A binder for the KH-like domain of the GTPase Der from Hahella chejuensis faced a mixed chemical problem. The site was largely helical, with leucine, alanine and valine lying among charged and polar side chains. Covering nonpolar groups is generally rewarding, but polar neighbors that lose their water in the process need new partners.

The target sequence: AKWSTNQLTTLLEDAVSQHQPPMVNGRRIKLRYAHQGGSNPPLIIVHGNQTDALPNSYKRYLENTFRKVLKVVGTPIRFEFRSGE

The starting nanobody (VHH): QLQLVESGGGLVQAGGSLRLSCTASGSTFGMGWFRQGPGKEREFVAVILVRSSATYYVDSVKGRFTISRDNAKNTLYLQMNSLKSEDTAVYYCAALKLSMNVYEYWGKGTRVTVSS

Here is the predicted structure of the unmutated complex.
Amino acid sequence: AKWSTNQLTTLLEDAVSQHQPPMVNGRRIKLRYAHQGGSNPPLIIVHGNQTDALPNSYKRYLENTFRKVLKVVGTPIRFEFRSGE
Amino acid sequence: QLQLVESGGGLVQAGGSLRLSCTASGSTFGMGWFRQGPGKEREFVAVILVRSSATYYVDSVKGRFTISRDNAKNTLYLQMNSLKSEDTAVYYCAALKLSMNVYEYWGKGTRVTVSS
């Protein structure tokens, strides 16, 4: 399965609007966009600042939300969280 | 607890159309349709996100099925056109509710039979 950057970023924005990432080091972690980095298995890459500081619970929230919405039968979806530009 | 009630299933000739409905008892992050054909595992059909109205479809139904939602009635629809025998299944309404966890809720299903 393939998803466009717009589709993945819109899903990210909806998920963040529901529950925002926490403050870390006096700054709110910002998640800017998401895209697919591979397809067998699907790899979704989430870009933002301070993503290495995201709590595991928040990473699980995003991953579970994406898995439930995108529902790829029989194939795990893998995630990476990257910081910087 | 979120409750989901489906309707609109029935018997239809190949090439025909049906519209399924699902009314939800509360707010959701997203709503969608799944189906289970005879002897098959349940499969994803379509989902719509409530905030953005973004939609996602399985490839086999693209161009034939349209998912939509009436916010005022809190009702999800699936317009199924150009039906094929392989679309025969029990169709389930599903909803996602997000809190500390991601919760899935399911309806009891509505049967669609496509005859040749």

All structures and binding effects described here were predicted by computation, not measured. Numbering runs sequentially along each chain and follows no antibody scheme. Each candidate was built on, and compared with, the best design up to that point, called the template.

The first candidate carried alanine in place of Gly30 in CDR1, with isoleucine in place of Met100 and aspartate in place of Asn101 in CDR3, and it was favored by the calculation. None of the old residues had held a lasting contact, and of the new ones only Ala30 grazed the target, at Val69. Binder Ser52 also gained a backbone hydrogen bond to target Asp14. No single edit could be credited, and all three entered the template.

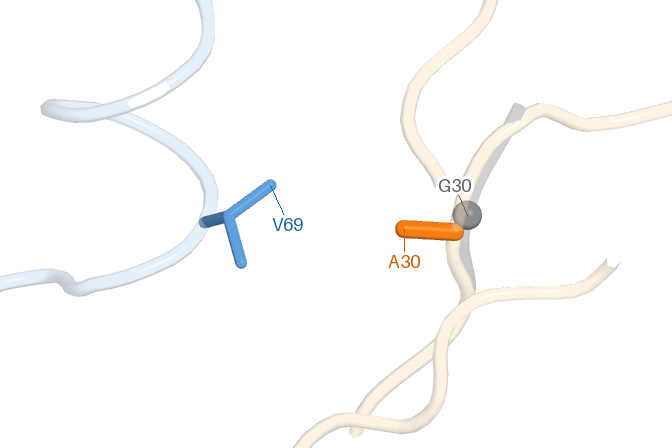
Alanine in place of Gly30 beside target Val69, with the old residue gray, the new one orange and the target blue. In every panel, a dashed line is a polar contact in that particular model; some don't hold up in repeat predictions, and the text doesn't count them.

Threonine in place of Leu98, in CDR3, underperformed in silico. Leucine had rested against target Gln18 and Tyr61 and made a backbone hydrogen bond to Gln18, whereas threonine only brushed Gln18. Branching close to the backbone may have suited this part of the loop poorly. Leu98 stayed.

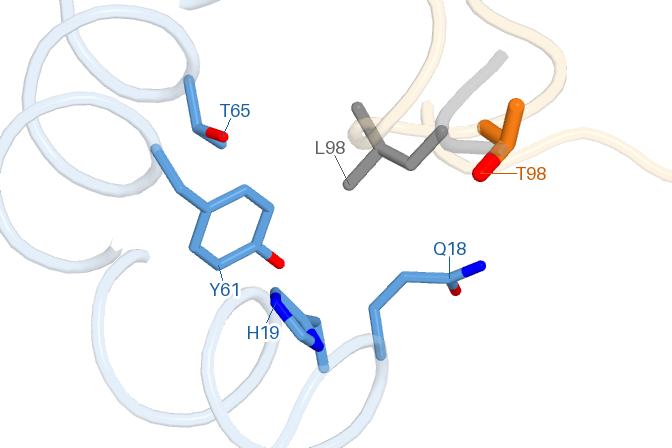
Threonine in place of Leu98, with target Gln18, His19, Tyr61 and Thr65.

Lysine in place of Tyr103, late in CDR3, left the prediction about level and was not kept. Neither side chain engaged the target steadily, which probably explained why an aromatic ring could be traded for a charge.

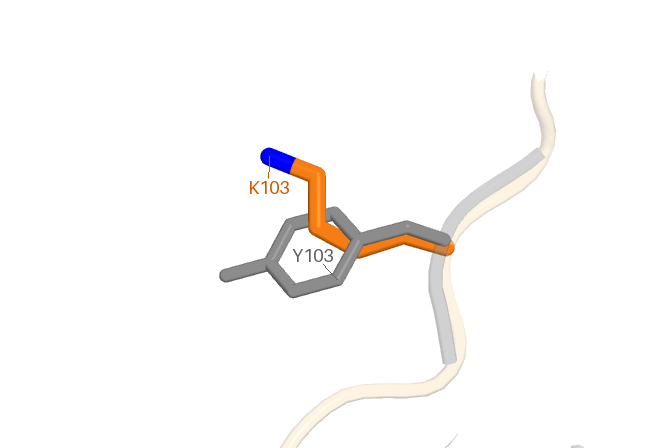
Lysine in place of Tyr103, with no target residue near enough to draw.

With isoleucine in place of Leu96, early in CDR3, the calculation showed no real preference. Both isomers lay against target Lys68 and Val69, so either shape seemed adequate for this nonpolar contact. The template was unchanged.

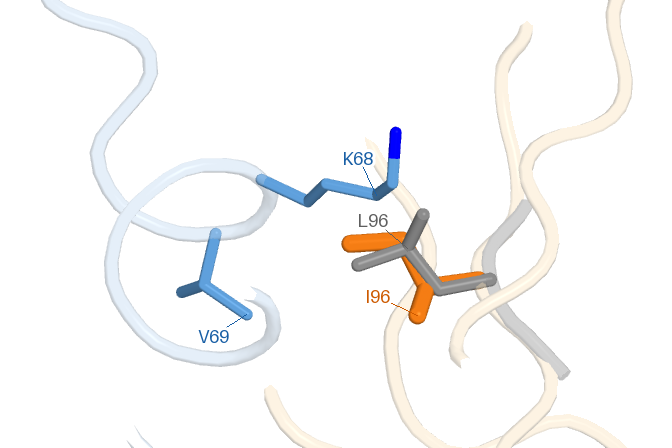
Isoleucine in place of Leu96, with target Lys68 and Val69.

The next candidate combined lysine in place of Phe29 in CDR1, leucine in place of Arg51 in CDR2 and methionine in place of Leu98. It was predicted to destabilize the complex severely and was discarded. In the template, Phe29 had covered target Leu11, Asp14, Ala15, Thr65 and Val69, while Arg51 had formed a salt bridge with target Asp14 and a hydrogen bond to Ser17. The edited binder could not be placed reliably, so its contacts were unknown, and the blame could not be divided.

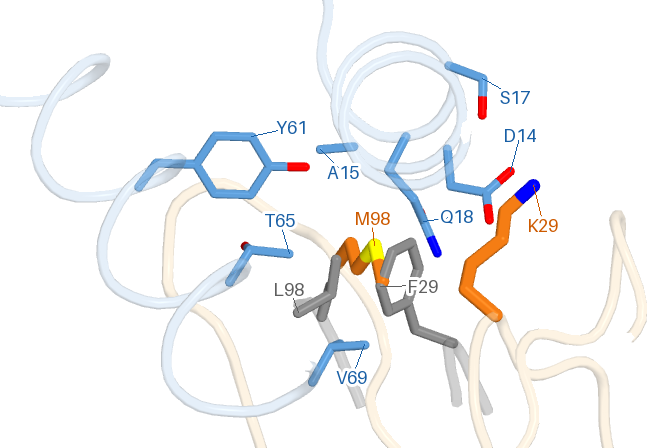
Methionine in place of Leu98 and lysine in place of Phe29, with target residues including Asp14, Gln18, Tyr61 and Thr65.

Asparagine in place of Leu49, in CDR2, was strongly disfavored by the calculation. Leucine had nestled against target Leu11, Asp14 and Val69, and asparagine offered only a hydrogen bond to Asp14. Binder Ser52 lost its backbone bond to that aspartate as well. Because leucine and asparagine are similar in size, the likely cost was putting a polar amide against nonpolar surface. Leu49 was retained.

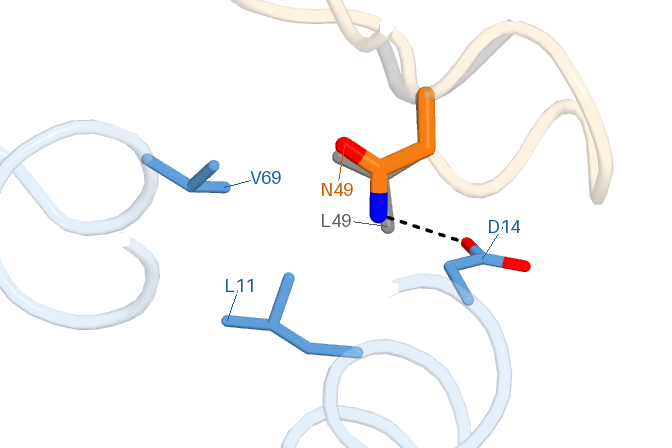
Asparagine in place of Leu49, with target Leu11, Asp14 and Val69.

Tryptophan in place of Phe29 performed about as well as the template in silico. The larger ring kept the contacts of phenylalanine, reached target Gln18 and hydrogen-bonded to the backbone of Asp14. Losses elsewhere, including the salt bridge from binder Glu104 to target Lys71, may have offset those gains. Either aromatic appeared to fit, and phenylalanine remained.

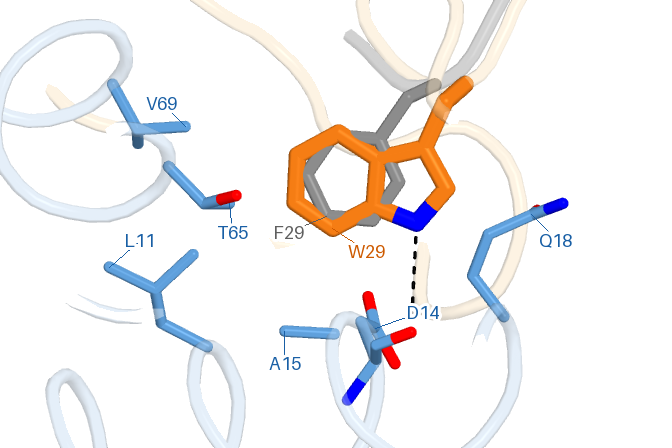
Tryptophan in place of Phe29, with target Leu11, Asp14, Ala15, Gln18, Thr65 and Val69.

Aspartate in place of Leu98 was computed to be slightly favorable. It exchanged leucine's contacts with target Gln18 and Tyr61 for a hydrogen bond to His19, in a target loop, while binder Ser99 took up packing and hydrogen bonding with Tyr61. This polar part of the site apparently had no need of leucine. Asp98 joined the template.

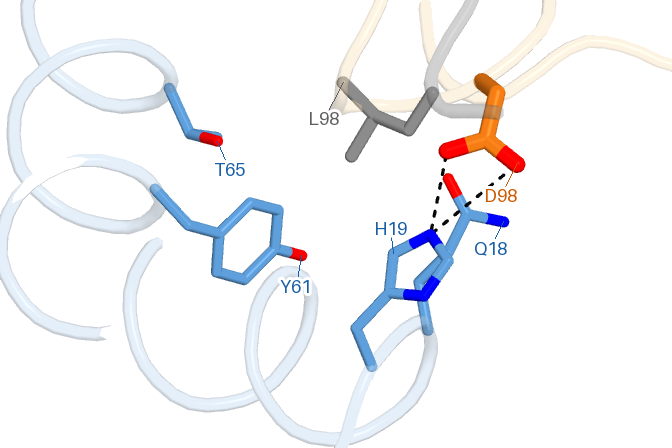
Aspartate in place of Leu98, with target Gln18, His19, Tyr61 and Thr65.

A candidate with leucine in place of Arg51, leucine in place of Asp98 and phenylalanine in place of Ile100 was inferior by the score. Leu51 still touched target Asp14 but could not reproduce arginine's salt bridge or hydrogen bond, and Leu98 gave up the bond to target His19 to lie on Gln18 and Tyr61 again. Ile100 had by then settled against target His19 and Tyr61, whereas Phe100 found no regular partner. Any of these changes might have contributed, and none was kept.

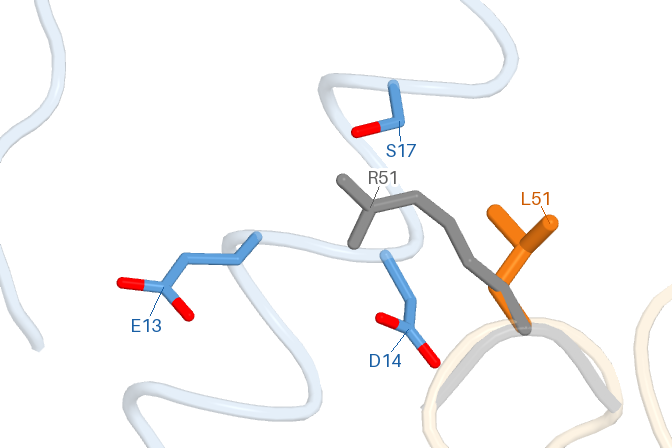
Leucine in place of Arg51, with target Glu13, Asp14 and Ser17.

Leucine in place of Tyr56, at the far end of CDR2, was computed to be highly unfavorable. Tyrosine had hydrogen-bonded to the backbone of target Gln7 and leaned on Gln7, Val69 and Leu70. Leucine lacked that bond and lay against target Trp3 and Gln7, while binder Val47 and Ser52 also lost contacts. Leucine's own packing may have pulled the interface out of register. The template kept Tyr56.

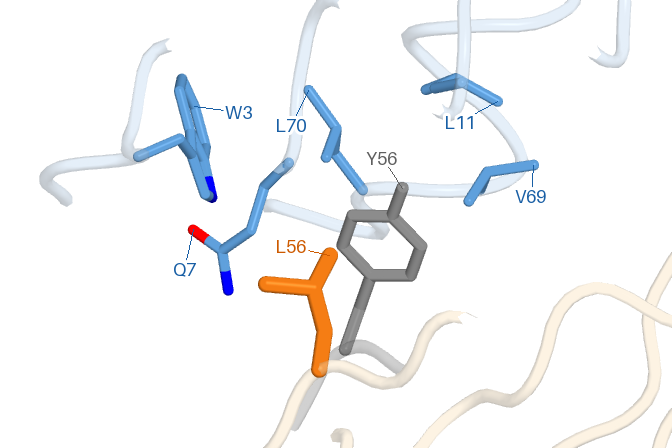
Leucine in place of Tyr56, with target Trp3, Gln7, Leu11, Val69 and Leu70.

Glutamine in place of Asp98 was neutral by the score and was not adopted. It lost the hydrogen bond to target His19 and only skimmed Gln18, against which binder Ser99 now rested. That bond therefore seemed dispensable, as did the negative charge.

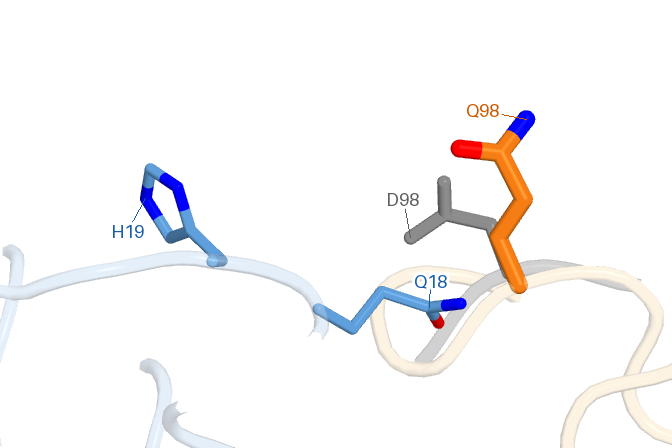
Glutamine in place of Asp98, with target Gln18 and His19.

Lysine in place of Phe29, this time alone, was predicted to destabilize the complex greatly. The ring had lain across target Asp14, Ala15, Gln18 and Thr65, and with lysine no trustworthy binding arrangement emerged. A flexible, charged chain was presumably a poor substitute for a broad nonpolar face. The edit was rejected, and it could by itself have accounted for the result of the earlier triple edit containing it.

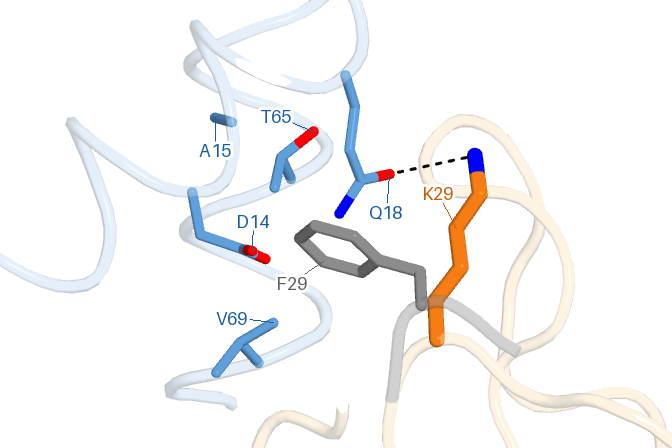
Lysine in place of Phe29, with target Asp14, Ala15, Gln18, Thr65 and Val69.

Histidine in place of Ser52, in CDR2, probably underperformed in silico. Like serine, it hydrogen-bonded to target Asp14, and it added packing there and on Thr10. However, serine's backbone bond disappeared, as did the polar links from binder Arg51 to target Asp14 and Ser17. The bulkier ring may have crowded the loop, and Ser52 stayed.

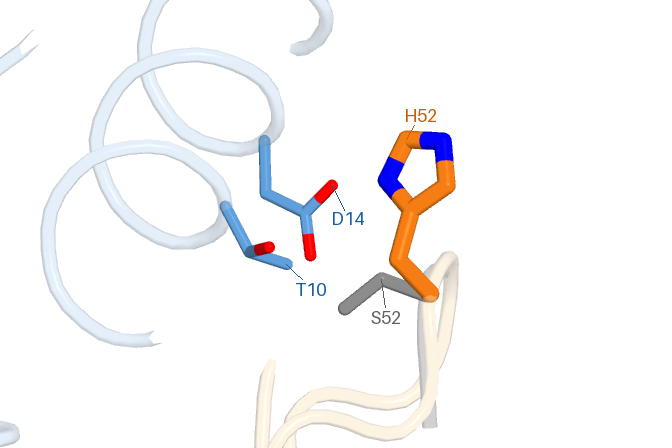
Histidine in place of Ser52, with target Thr10 and Asp14.

Aspartate in place of Lys97, in CDR3, was predicted to stabilize the complex and was carried forward. Neither residue touched the target consistently, so direct contacts did not explain the gain. An altered loop shape or overall charge might have. Elsewhere, binder Phe29 regained target Leu11, and binder Asp98 made a backbone hydrogen bond to target His19. Binder Arg51 lost its salt bridge and hydrogen bond, which suggested that neither was essential.

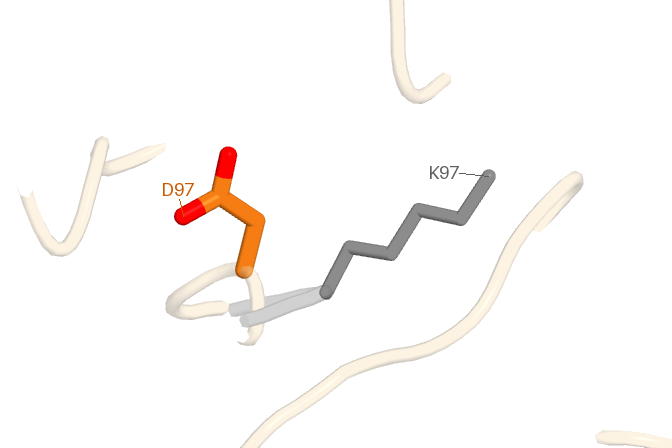
Aspartate in place of Lys97, with no target residue near enough to draw.

Methionine in place of Glu104, near the end of CDR3, made little difference to the calculation. The salt bridge with target Lys71 gave way to a glancing touch. Surface ion pairs often contribute little because water competes for both charges, and that may have applied here. Glu104 remained.

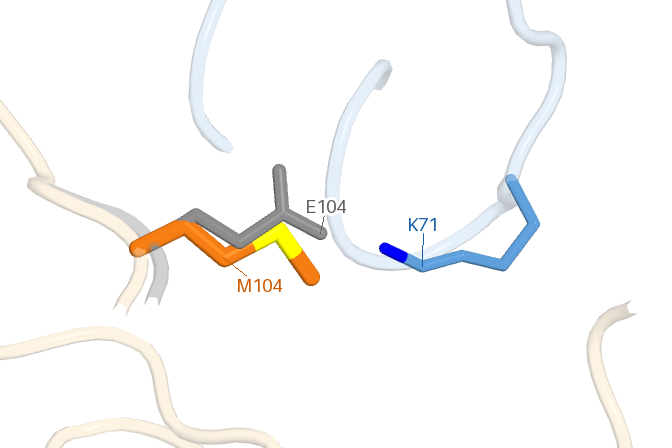
Methionine in place of Glu104, with target Lys71.

Proline in place of Ile100 roughly tied with the template in silico and was set aside. It held on to target His19 but no longer reached Tyr61, so the loop seemed to tolerate a smaller, more rigid residue.

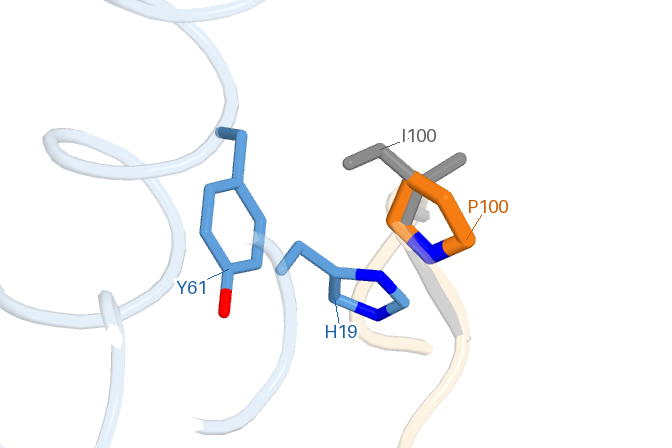
Proline in place of Ile100, with target His19 and Tyr61.

Glycine in place of Ala54 in CDR2, threonine in place of Asp98 and phenylalanine in place of Ile100 were together disfavored by the calculation. Position 54 stayed at the fringe of target Thr10, and Thr98 kept the backbone bond to target His19 while shifting from Gln18 to Tyr61. Phe100 again lost isoleucine's hold on His19 and Tyr61. Both Thr98 and Phe100 had appeared in disfavored candidates before, but neither was isolated here. All three edits were dropped.

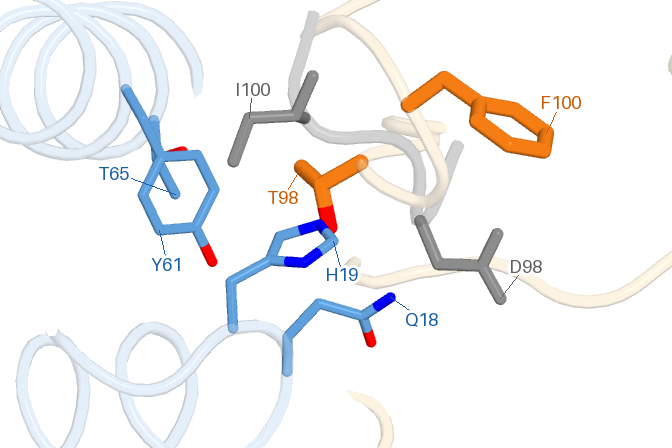
Threonine in place of Asp98 and phenylalanine in place of Ile100, with target Gln18, His19, Tyr61 and Thr65.

Serine in place of Tyr56 was computed to be about neutral and was not kept. It lost the hydrogen bond to the backbone of target Gln7 and scarcely reached that residue. The earlier penalty for leucine thus probably reflected something leucine introduced more than the absence of tyrosine, although the template had changed in between.

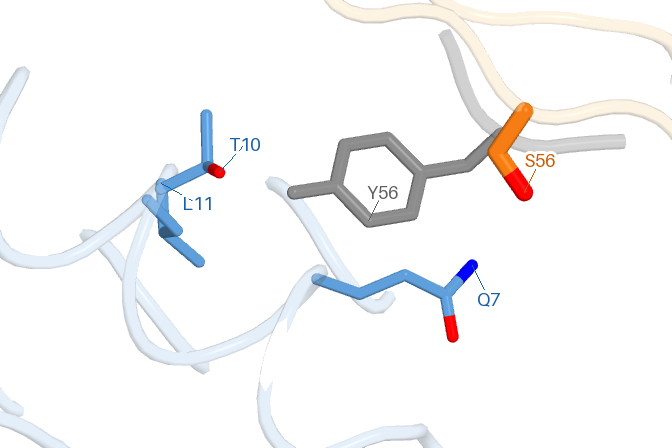
Serine in place of Tyr56, with target Gln7, Thr10 and Leu11.

The best design overall carried Ala30, Asp97, Asp98, Ile100 and Asp101. It was far superior to the starting nanobody by the score, and its interface was predicted with confidence.

Its sequence: QLQLVESGGGLVQAGGSLRLSCTASGSTFAMGWFRQGPGKEREFVAVILVRSSATYYVDSVKGRFTISRDNAKNTLYLQMNSLKSEDTAVYYCAALDDSIDVYEYWGKGTRVTVSS

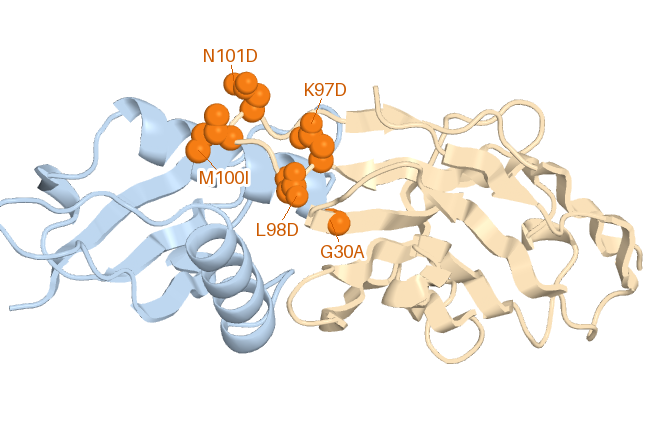
The whole final complex, with the target pale blue, the binder pale orange and side chains that differ from the start as orange spheres.

Taken together, the predictions favored a binder that covered the target's helical patch around Leu11, Ala15, Thr65 and Val69 with an aromatic ring at position 29 and a nonpolar leucine at 49. Beside these, small Ser52 was probably preferable to histidine as a partner for target Asp14. Toward target Gln18, His19 and Tyr61, they favored aspartate or glutamine at binder position 98 and accepted isoleucine or proline at 100, with aspartate preferred to lysine at 97. Binder positions 96, 103 and 104 tolerated the edits tried, and 56 accepted tyrosine or serine. The calculations weighed most heavily against lysine at 29, asparagine at 49 and leucine at 56, and more moderately against threonine at 98 and the combinations containing phenylalanine at 100.